Interviewer: A phenylalanine on a strand stands out at this site on an ArsR family regulatory protein from a Rhizobium species. Here are the sequences.

Target: MTEDEAKRSADALSLIANPIRLLMIKALAGEELSVGKLADMLGLSPSAASQYLKRLRTSGLLVERRDAQFRYYAVKPAVAEVVLRLVSLAEEHEFHPQGQQWRSNRRPIKRRPKR

Starting minibinder: NEEEKEEKINLAANIALMIFDKAEEIDPKLAEEYAEHLAKSGVLDDLVDFFIKKTGAETAKEAKEKYVNASEDTKRETIEELLKIYEEMIKEAQ

The two are predicted to dock like this:
Amino acid sequence: MTEDEAKRSADALSLIANPIRLLMIKALAGEELSVGKLADMLGLSPSAASQYLKRLRTSGLLVERRDAQFRYYAVKPAVAEVVLRLVSLAEEHEFHPQGQQWRSNRRPIKRRPKR
Amino acid sequence: NEEEKEEKINLAANIALMIFDKAEEIDPKLAEEYAEHLAKSGVLDDLVDFFIKKTGAETAKEAKEKYVNASEDTKRETIEELLKIYEEMIKEAQ
């Protein structure tokens, strides 16, 4: 991995480190969606959904297909794979960006023995 | 009715994307101004209503179908008029 590739990857990860953008990427990883369907699924106004999609599109994470002025989005397969695995890992291990600092004083070690 | 509601949302969102792309083309700083303006109540609704009328439709679903199947010249004219209407709206907001 070159430094340029690492920078682009870090920028992409920073973009998905947002609850709405993460949900948007997860929805798009499952299927190609119209911008309107995505807005409806996430409970966003049309303008808000379009703003999030514009940000993600300019990052290069998305594939856009147009039918005249009507736009449809999917996430690139490599991005979908990374996002789905990261979410799965976080759910399985309760992964947190700041670790478990809220448990420092009263947190016993409850980890199961590894094999 | 649910389908028409979804088609209106989709049309509004597509109009917003088109306007954002136009703003970036002119001056990237306009994108934020246009985003704030488009978030105001009624703005996208008015643009959706204009689009529906311009295509000769009565619903967003019908308007989408007519627009997609129209000639390239008709499509271009529709978008040019929509953008002209929006430019007038945002000038009044400034």
């Amino acid at each position: 991995m070159t430094e340029d590739e690492a920078k682009r990857s870090a920028d992409a990860l920073s973009l998905i480190a947002n609850p709405i953008r993460l949900l948007m990427i997860k929805a798009l990883a499952g299927e190609e969606l119209s911008v309107g369907k995505l807005a409806d699924m996430l409970g966003l106004s049309p303008s808000a959904a379009s703003q999030y999609l514009k940000r993600l599109r300019t990052s290069g994470l998305l594939v856009e297909r147009r039918d005249a002025q009507f736009r449809y989005y999917a996430v690139k397969p490599a991005v979908a794979e990374v996002v789905l695995r990261l979410v799965s890992l976080a759910e399985e291990h309760e992964f947190h960006p700041q670790g478990q600092q809220w448990r420092s004083n009263r947190r016993p070690i409850k980890r199961r023995p590894k094999r | 009715n649910e389908e028409e509601k979804e088609e209106k949302i989709n049309l509004a969102a597509n109009i917003a994307l088109m306007i954002f792309d136009k703003a970036e083309e002119i001056d990237p700083k306009l994108a934020e101004e246009y985003a704030e303006h488009l978030a105001k109540s009624g703005v996208l609704d008015d643009l959706v209503d204009f689009f529906i009328k311009k295509t000769g439709a009565e619903t967003a679903k019908e308007a989408k179908e007519k627009y997609v199947n129209a000639s390239e010249d008709t499509k271009r004219e529709t978008i040019e008029e929509l953008l002209k209407i929006y430019e007038e709206m945002i000038k009044e907001a400034q």

Designer: That is the target's Phe70, which meets several binder side chains while the binder's first helix lies across the neighbouring target helices. Every structure and binding verdict here comes from computation, not measurement.

Interviewer: The first step makes Glu6Pro and Asn10Ala in the binder. Glu6 has no steady contact, while Asn10 hydrogen-bonds to the backbone of target Gly36. What happens?

Designer: It ranks far worse than the start, with no reliable pose. Alanine cannot make that side-chain bond, and proline may disturb the helix.

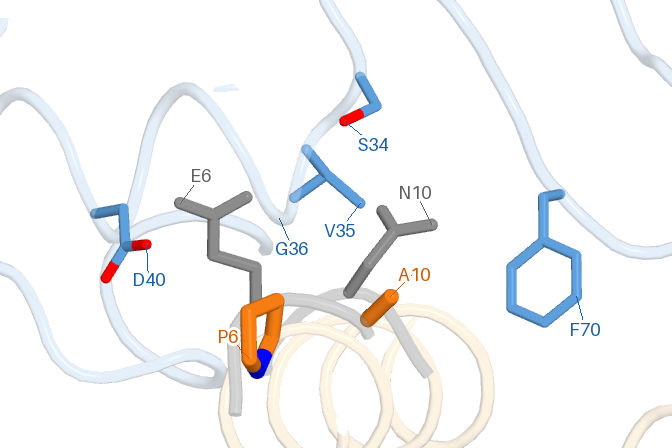
Asn10Ala and Glu6Pro near target Gly36 and Asp40, with old side chains gray, new ones orange and target residues blue. The close-ups each come from a single predicted structure, whose polar contacts are dashed; only those that persist from model to model count as bonds in the text.

Interviewer: What about Ala16Ser and Phe20Leu? Ala16 grazes target Ser47 and Ser50, and Phe20 rests against Ser50, Gln51 and Lys54.

Designer: This ranks better and becomes the best design so far. Ser16 keeps the light contacts, while Leu20 and now binder Leu17 lean on target Lys54. A smaller residue at 20 may let the helix settle, though neither substitution is tested alone.

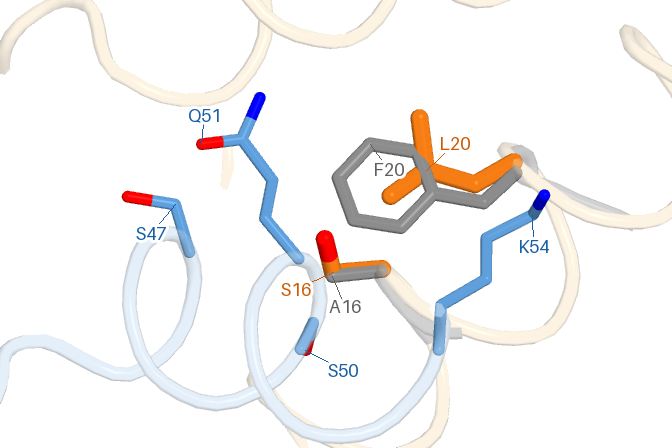
Phe20Leu and Ala16Ser beside target Ser47, Ser50, Gln51 and Lys54.

Interviewer: From there, Leu20Tyr and Tyr67Lys? Leu20 meets target Lys54, and Tyr67 covers target Ala68, Gln69 and Phe70.

Designer: Predicted binding is much worse, and the placement is uncertain. Lysine probably replaces that broad ring poorly, and restoring bulk at 20 may add to the cost.

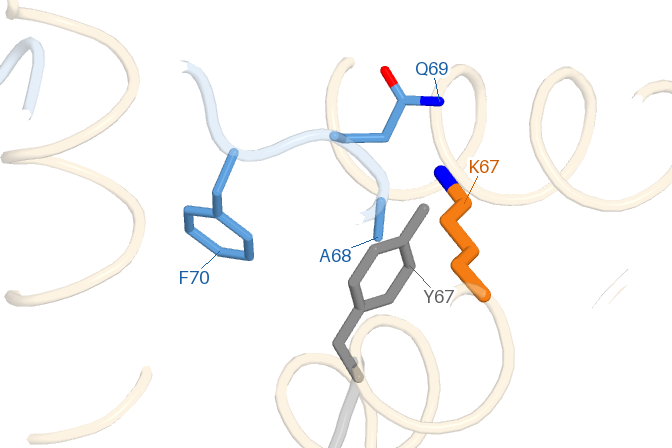
Tyr67Lys overlaid on the earlier pose, by target Ala68, Gln69 and Phe70.

Interviewer: Next come Ala35Val and Lys64Met. Ala35 touches target Gln51, while Lys64 lies against target Phe70 and hydrogen-bonds to Tyr72.

Designer: The pair ranks far worse, without a dependable pose. Methionine lacks lysine's hydrogen-bonding tip, and valine may crowd its helix.

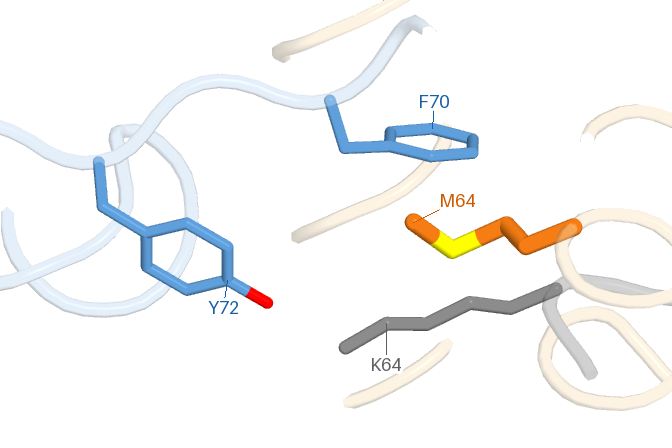
Lys64Met beside target Phe70 and Tyr72.

Interviewer: And Glu6Asp, Leu11Met and Asp21Glu? Glu6 brushes target Lys37, Leu11 meets Phe70, and Asp21 forms salt bridges with Arg57 and Arg71.

Designer: That ranks worse. Asp6 has no steady partner and Met11 still meets the ring. Glu21 keeps both bridges but approaches target Glu64, so the longer acid may suffer repulsion. Binder Leu17 also trades target Val35 for Tyr73, and binder Tyr67 loses Phe70.

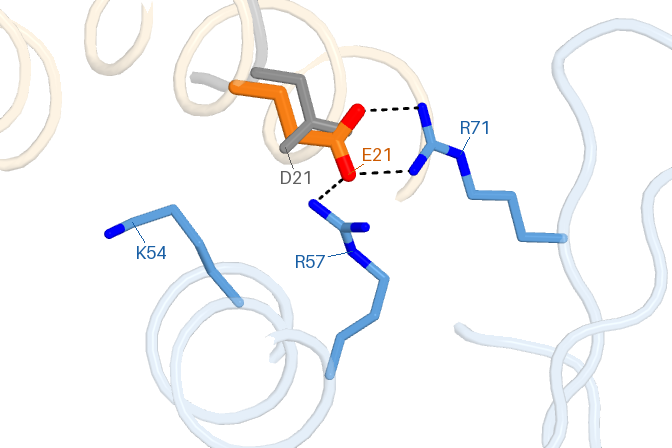
Asp21Glu with target Lys54, Arg57 and Arg71.

Interviewer: How do Glu6Arg and Ala35Val fare, given the old contacts with target Lys37 and Gln51, respectively?

Designer: They rank far worse. Arg6 finds no steady contact and Val35 stays on Gln51. Binder Met18 gains target Gln69, while Leu17 loses Lys54. Arginine may be unwelcome near a lysine, but valine is suspect too, having appeared in two poor variants.

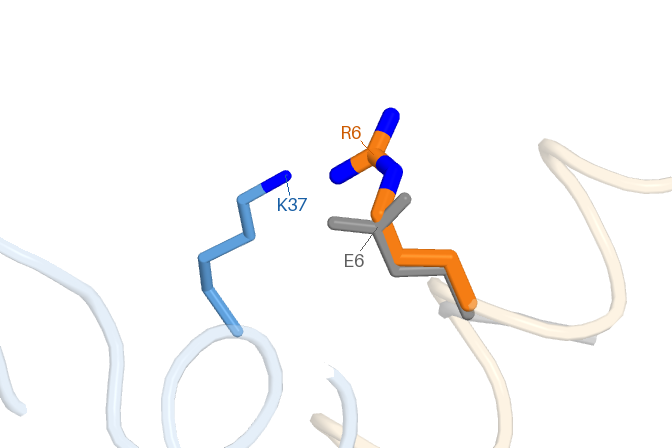
Glu6Arg near target Lys37.

Interviewer: Take Leu11Ile, Ser16Ala and Leu20Gln. Leu11 sits on target Phe70, Ser16 skims Ser47 and Ser50, and Leu20 meets Lys54.

Designer: This is predicted to bind better and is carried forward as the best design so far. Ile11 keeps Phe70, and Ala16 just reaches Ser50. Gln20 retains Lys54 and adds a hydrogen bond to Ser50. An amide plausibly suits this polar patch, though the three substitutions share the credit.

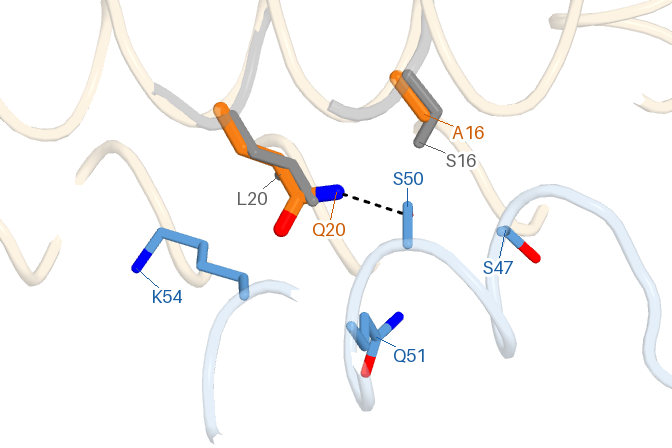
Leu20Gln and Ser16Ala facing target Ser47, Ser50, Gln51 and Lys54.

Interviewer: On that design, what of Ile11Leu, Ala13Asn and Lys64Glu? Ile11 and Lys64 contact target Phe70, Lys64 also bonds to Tyr72, and Ala13 nestles against Val35 and Pro46.

Designer: The ranking is far worse, and no trustworthy pose emerges. Leu11 served in earlier designs, so likelier causes are asparagine crowding a nonpolar spot or the charge reversal at 64.

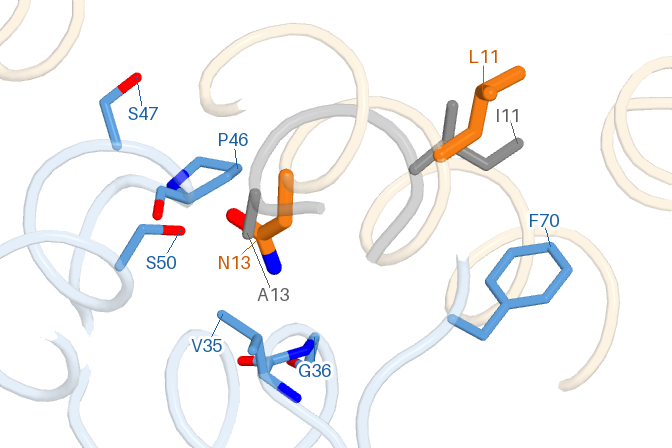
Ala13Asn and Ile11Leu near target Val35, Pro46 and Phe70.

Interviewer: Consider Glu6Tyr, Leu38Ile and Leu44Met. Glu6 now lies against target Lys37, near Asp40. Leu38 grazes target Ser47, and Leu44 covers Pro46 and Ser47.

Designer: They are predicted to bind much worse, with the docking unresolved. Losing the acid beside that lysine could matter, as could reshaping the two leucines.

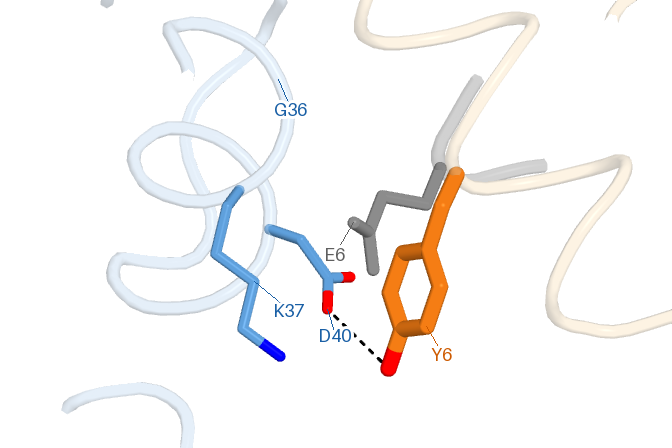
Glu6Tyr by target Gly36, Lys37 and Asp40.

Interviewer: What about Ile9Tyr, Ala12Val and Asp21Asn? Ile9 lightly touches target Gly36, Ala39, Asp40 and Pro46. Ala12 sits on Pro46, and Asp21 pairs with Arg57 and Arg71.

Designer: Far worse in the ranking, with no clear pose. Neutral asparagine cannot form salt bridges, and the two larger residues may crowd the target's proline.

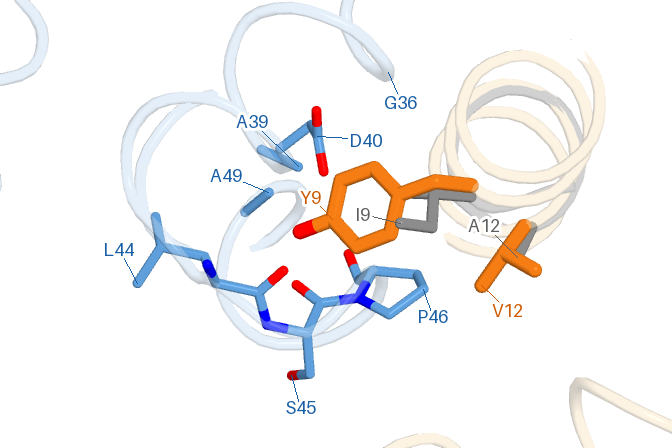
Ile9Tyr and Ala12Val overlaid on the earlier pose, around target Gly36, Asp40 and Pro46.

Interviewer: Then Gln20Leu, Ala23Val and Tyr86Leu? Gln20 engages target Ser50 and Lys54, while the other two have no steady target contact.

Designer: This ranks far worse. The pose shifts, and none of the new residues holds a steady contact. Binder Glu6, Phe51 and Tyr67 lose target Lys37, Phe70 and Ala68, respectively. Leu20 was tolerated earlier, so the other substitutions may upset the binder's own packing.

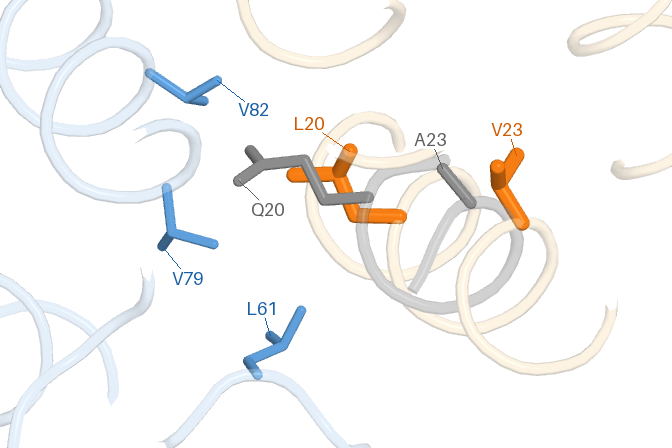
Gln20Leu and Ala23Val, with the old binder overlaid on the new pose and target Leu61, Val79 and Val82 drawn.

Interviewer: How about Glu6Met and Glu7Arg? Glu6 adjoins target Lys37, and Glu7 just brushes Phe70.

Designer: Binding is predicted to be much worse, and the binder cannot be placed reliably. Removing two acids and adding a base may be unfavorable against a site rich in lysine and arginine.

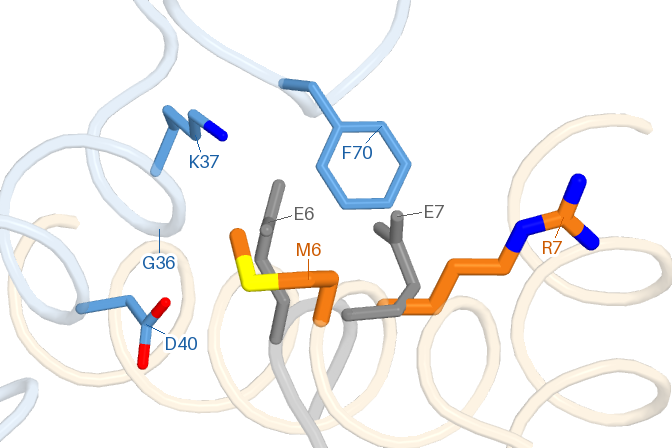
Glu6Met and Glu7Arg near target Lys37, Asp40 and Phe70.

Interviewer: Now Asn14Tyr, Gln20Trp and Leu44Lys. Asn14 touches target Phe70 and hydrogen-bonds to the Arg71 backbone. Gln20 meets Ser50 and Lys54, and Leu44 meets Pro46 and Ser47.

Designer: The trio ranks far worse and leaves the pose in doubt. Large rings probably fit badly in place of two bonding amides, and lysine brings charge to a nonpolar contact.

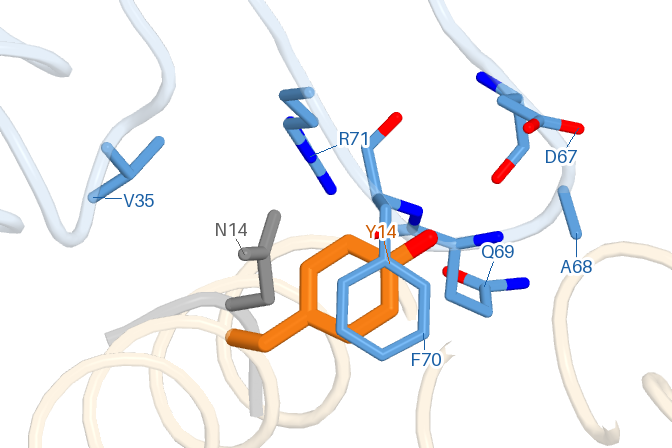
Asn14Tyr overlaid on the earlier pose, beside target Val35, Phe70 and Arg71.

Interviewer: And Glu6Arg, Ala16Lys and Met18Ser? Glu6 rests on target Lys37, Ala16 skims Ser50, and Met18 skims Gln69 and Arg71.

Designer: These rank far worse, with no convincing arrangement. Added positive charge may again be the trouble, or lysine may lack room at 16.

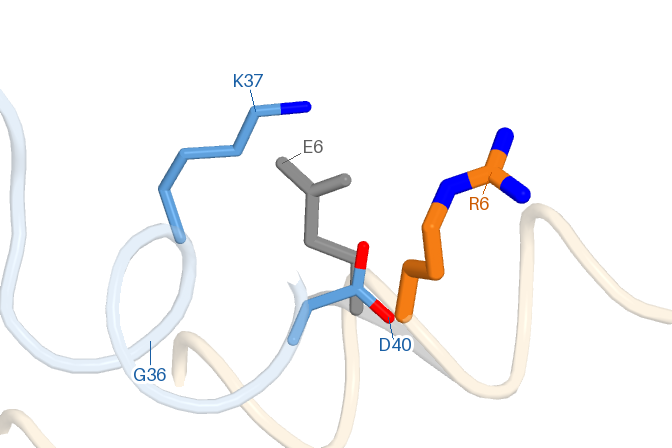
Glu6Arg beside target Gly36, Lys37 and Asp40.

Interviewer: What follows from Ile9Val, Leu17Ile and Phe51Tyr? Ile9 grazes the target around Gly36 and Pro46, Leu17 contacts Val35, Ser50 and Arg71, and Phe51 meets Phe70.

Designer: A far worse ranking. Val9 rests on Pro46, and Ile17 and Tyr51 keep the old partners, but binder Glu6 and Gln20 lose target Lys37 and Lys54. Altered branching at 17 might nudge the helix, though the contacts hardly explain so large a drop.

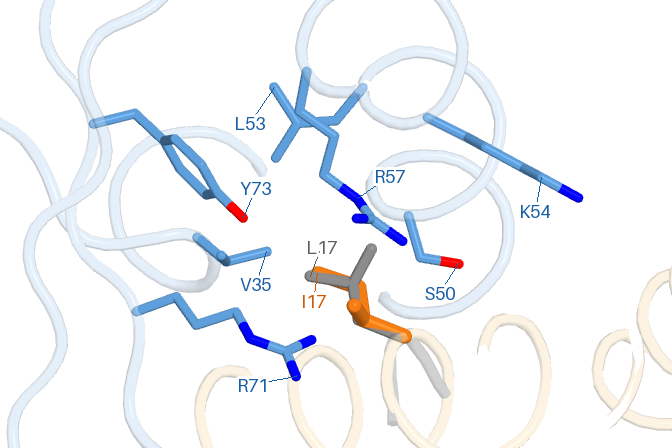
Leu17Ile among target Val35, Ser50, Arg71 and Tyr73.

Interviewer: What about Glu6Ser and Leu44Met, where Glu6 meets target Lys37 and Leu44 covers Pro46 and Ser47?

Designer: The pair is predicted to bind far worse. Ser6 has no steady contact, and Met44 only grazes Ser47. Binder Met18 gains target Gln69, but Gln20 loses its bond to Ser50. Several small holds seem to loosen together.

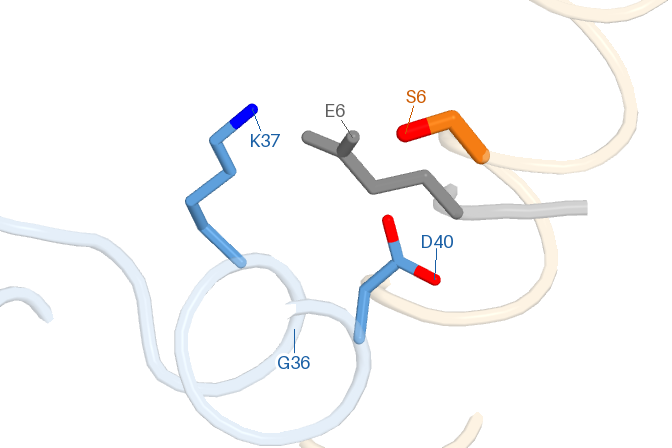
Glu6Ser near target Gly36, Lys37 and Asp40.

Interviewer: Which design comes out on top?

Designer: The one from the seventh step. It ranks better than the start, has a confidently predicted interface, and differs only by Leu11Ile and Phe20Gln.

Its sequence: NEEEKEEKINIAANIALMIQDKAEEIDPKLAEEYAEHLAKSGVLDDLVDFFIKKTGAETAKEAKEKYVNASEDTKRETIEELLKIYEEMIKEAQ

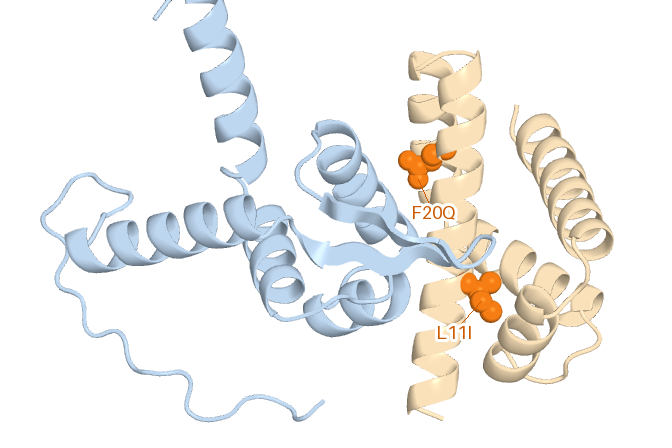
The final complex, with the target pale blue, the binder pale orange and side chains that differ from the start as orange spheres.

Interviewer: So what does this target want from a binder?

Designer: The predictions favor enclosing target Phe70 with the binder's Ile11, Phe51, Tyr67, Val68 and Lys64, the last also bonding to target Tyr72. Along the first helix, they favor small alanines at 12 and 13 against target Pro46, leucine at 17 against Val35, and asparagines at 10 and 14 bonding to the target backbone. Binder Leu44 adds cover over Pro46.

On the polar side, they favor glutamine at 20 for target Ser50 and Lys54, aspartate at 21 for Arg57 and Arg71, and glutamates at 6 and 24 by Lys37 and Lys54. They disfavor extra bulk at close contacts, added positive charge, and losing those acids or hydrogen bonds. Since the substitutions always come in groups, each single-position preference remains an inference.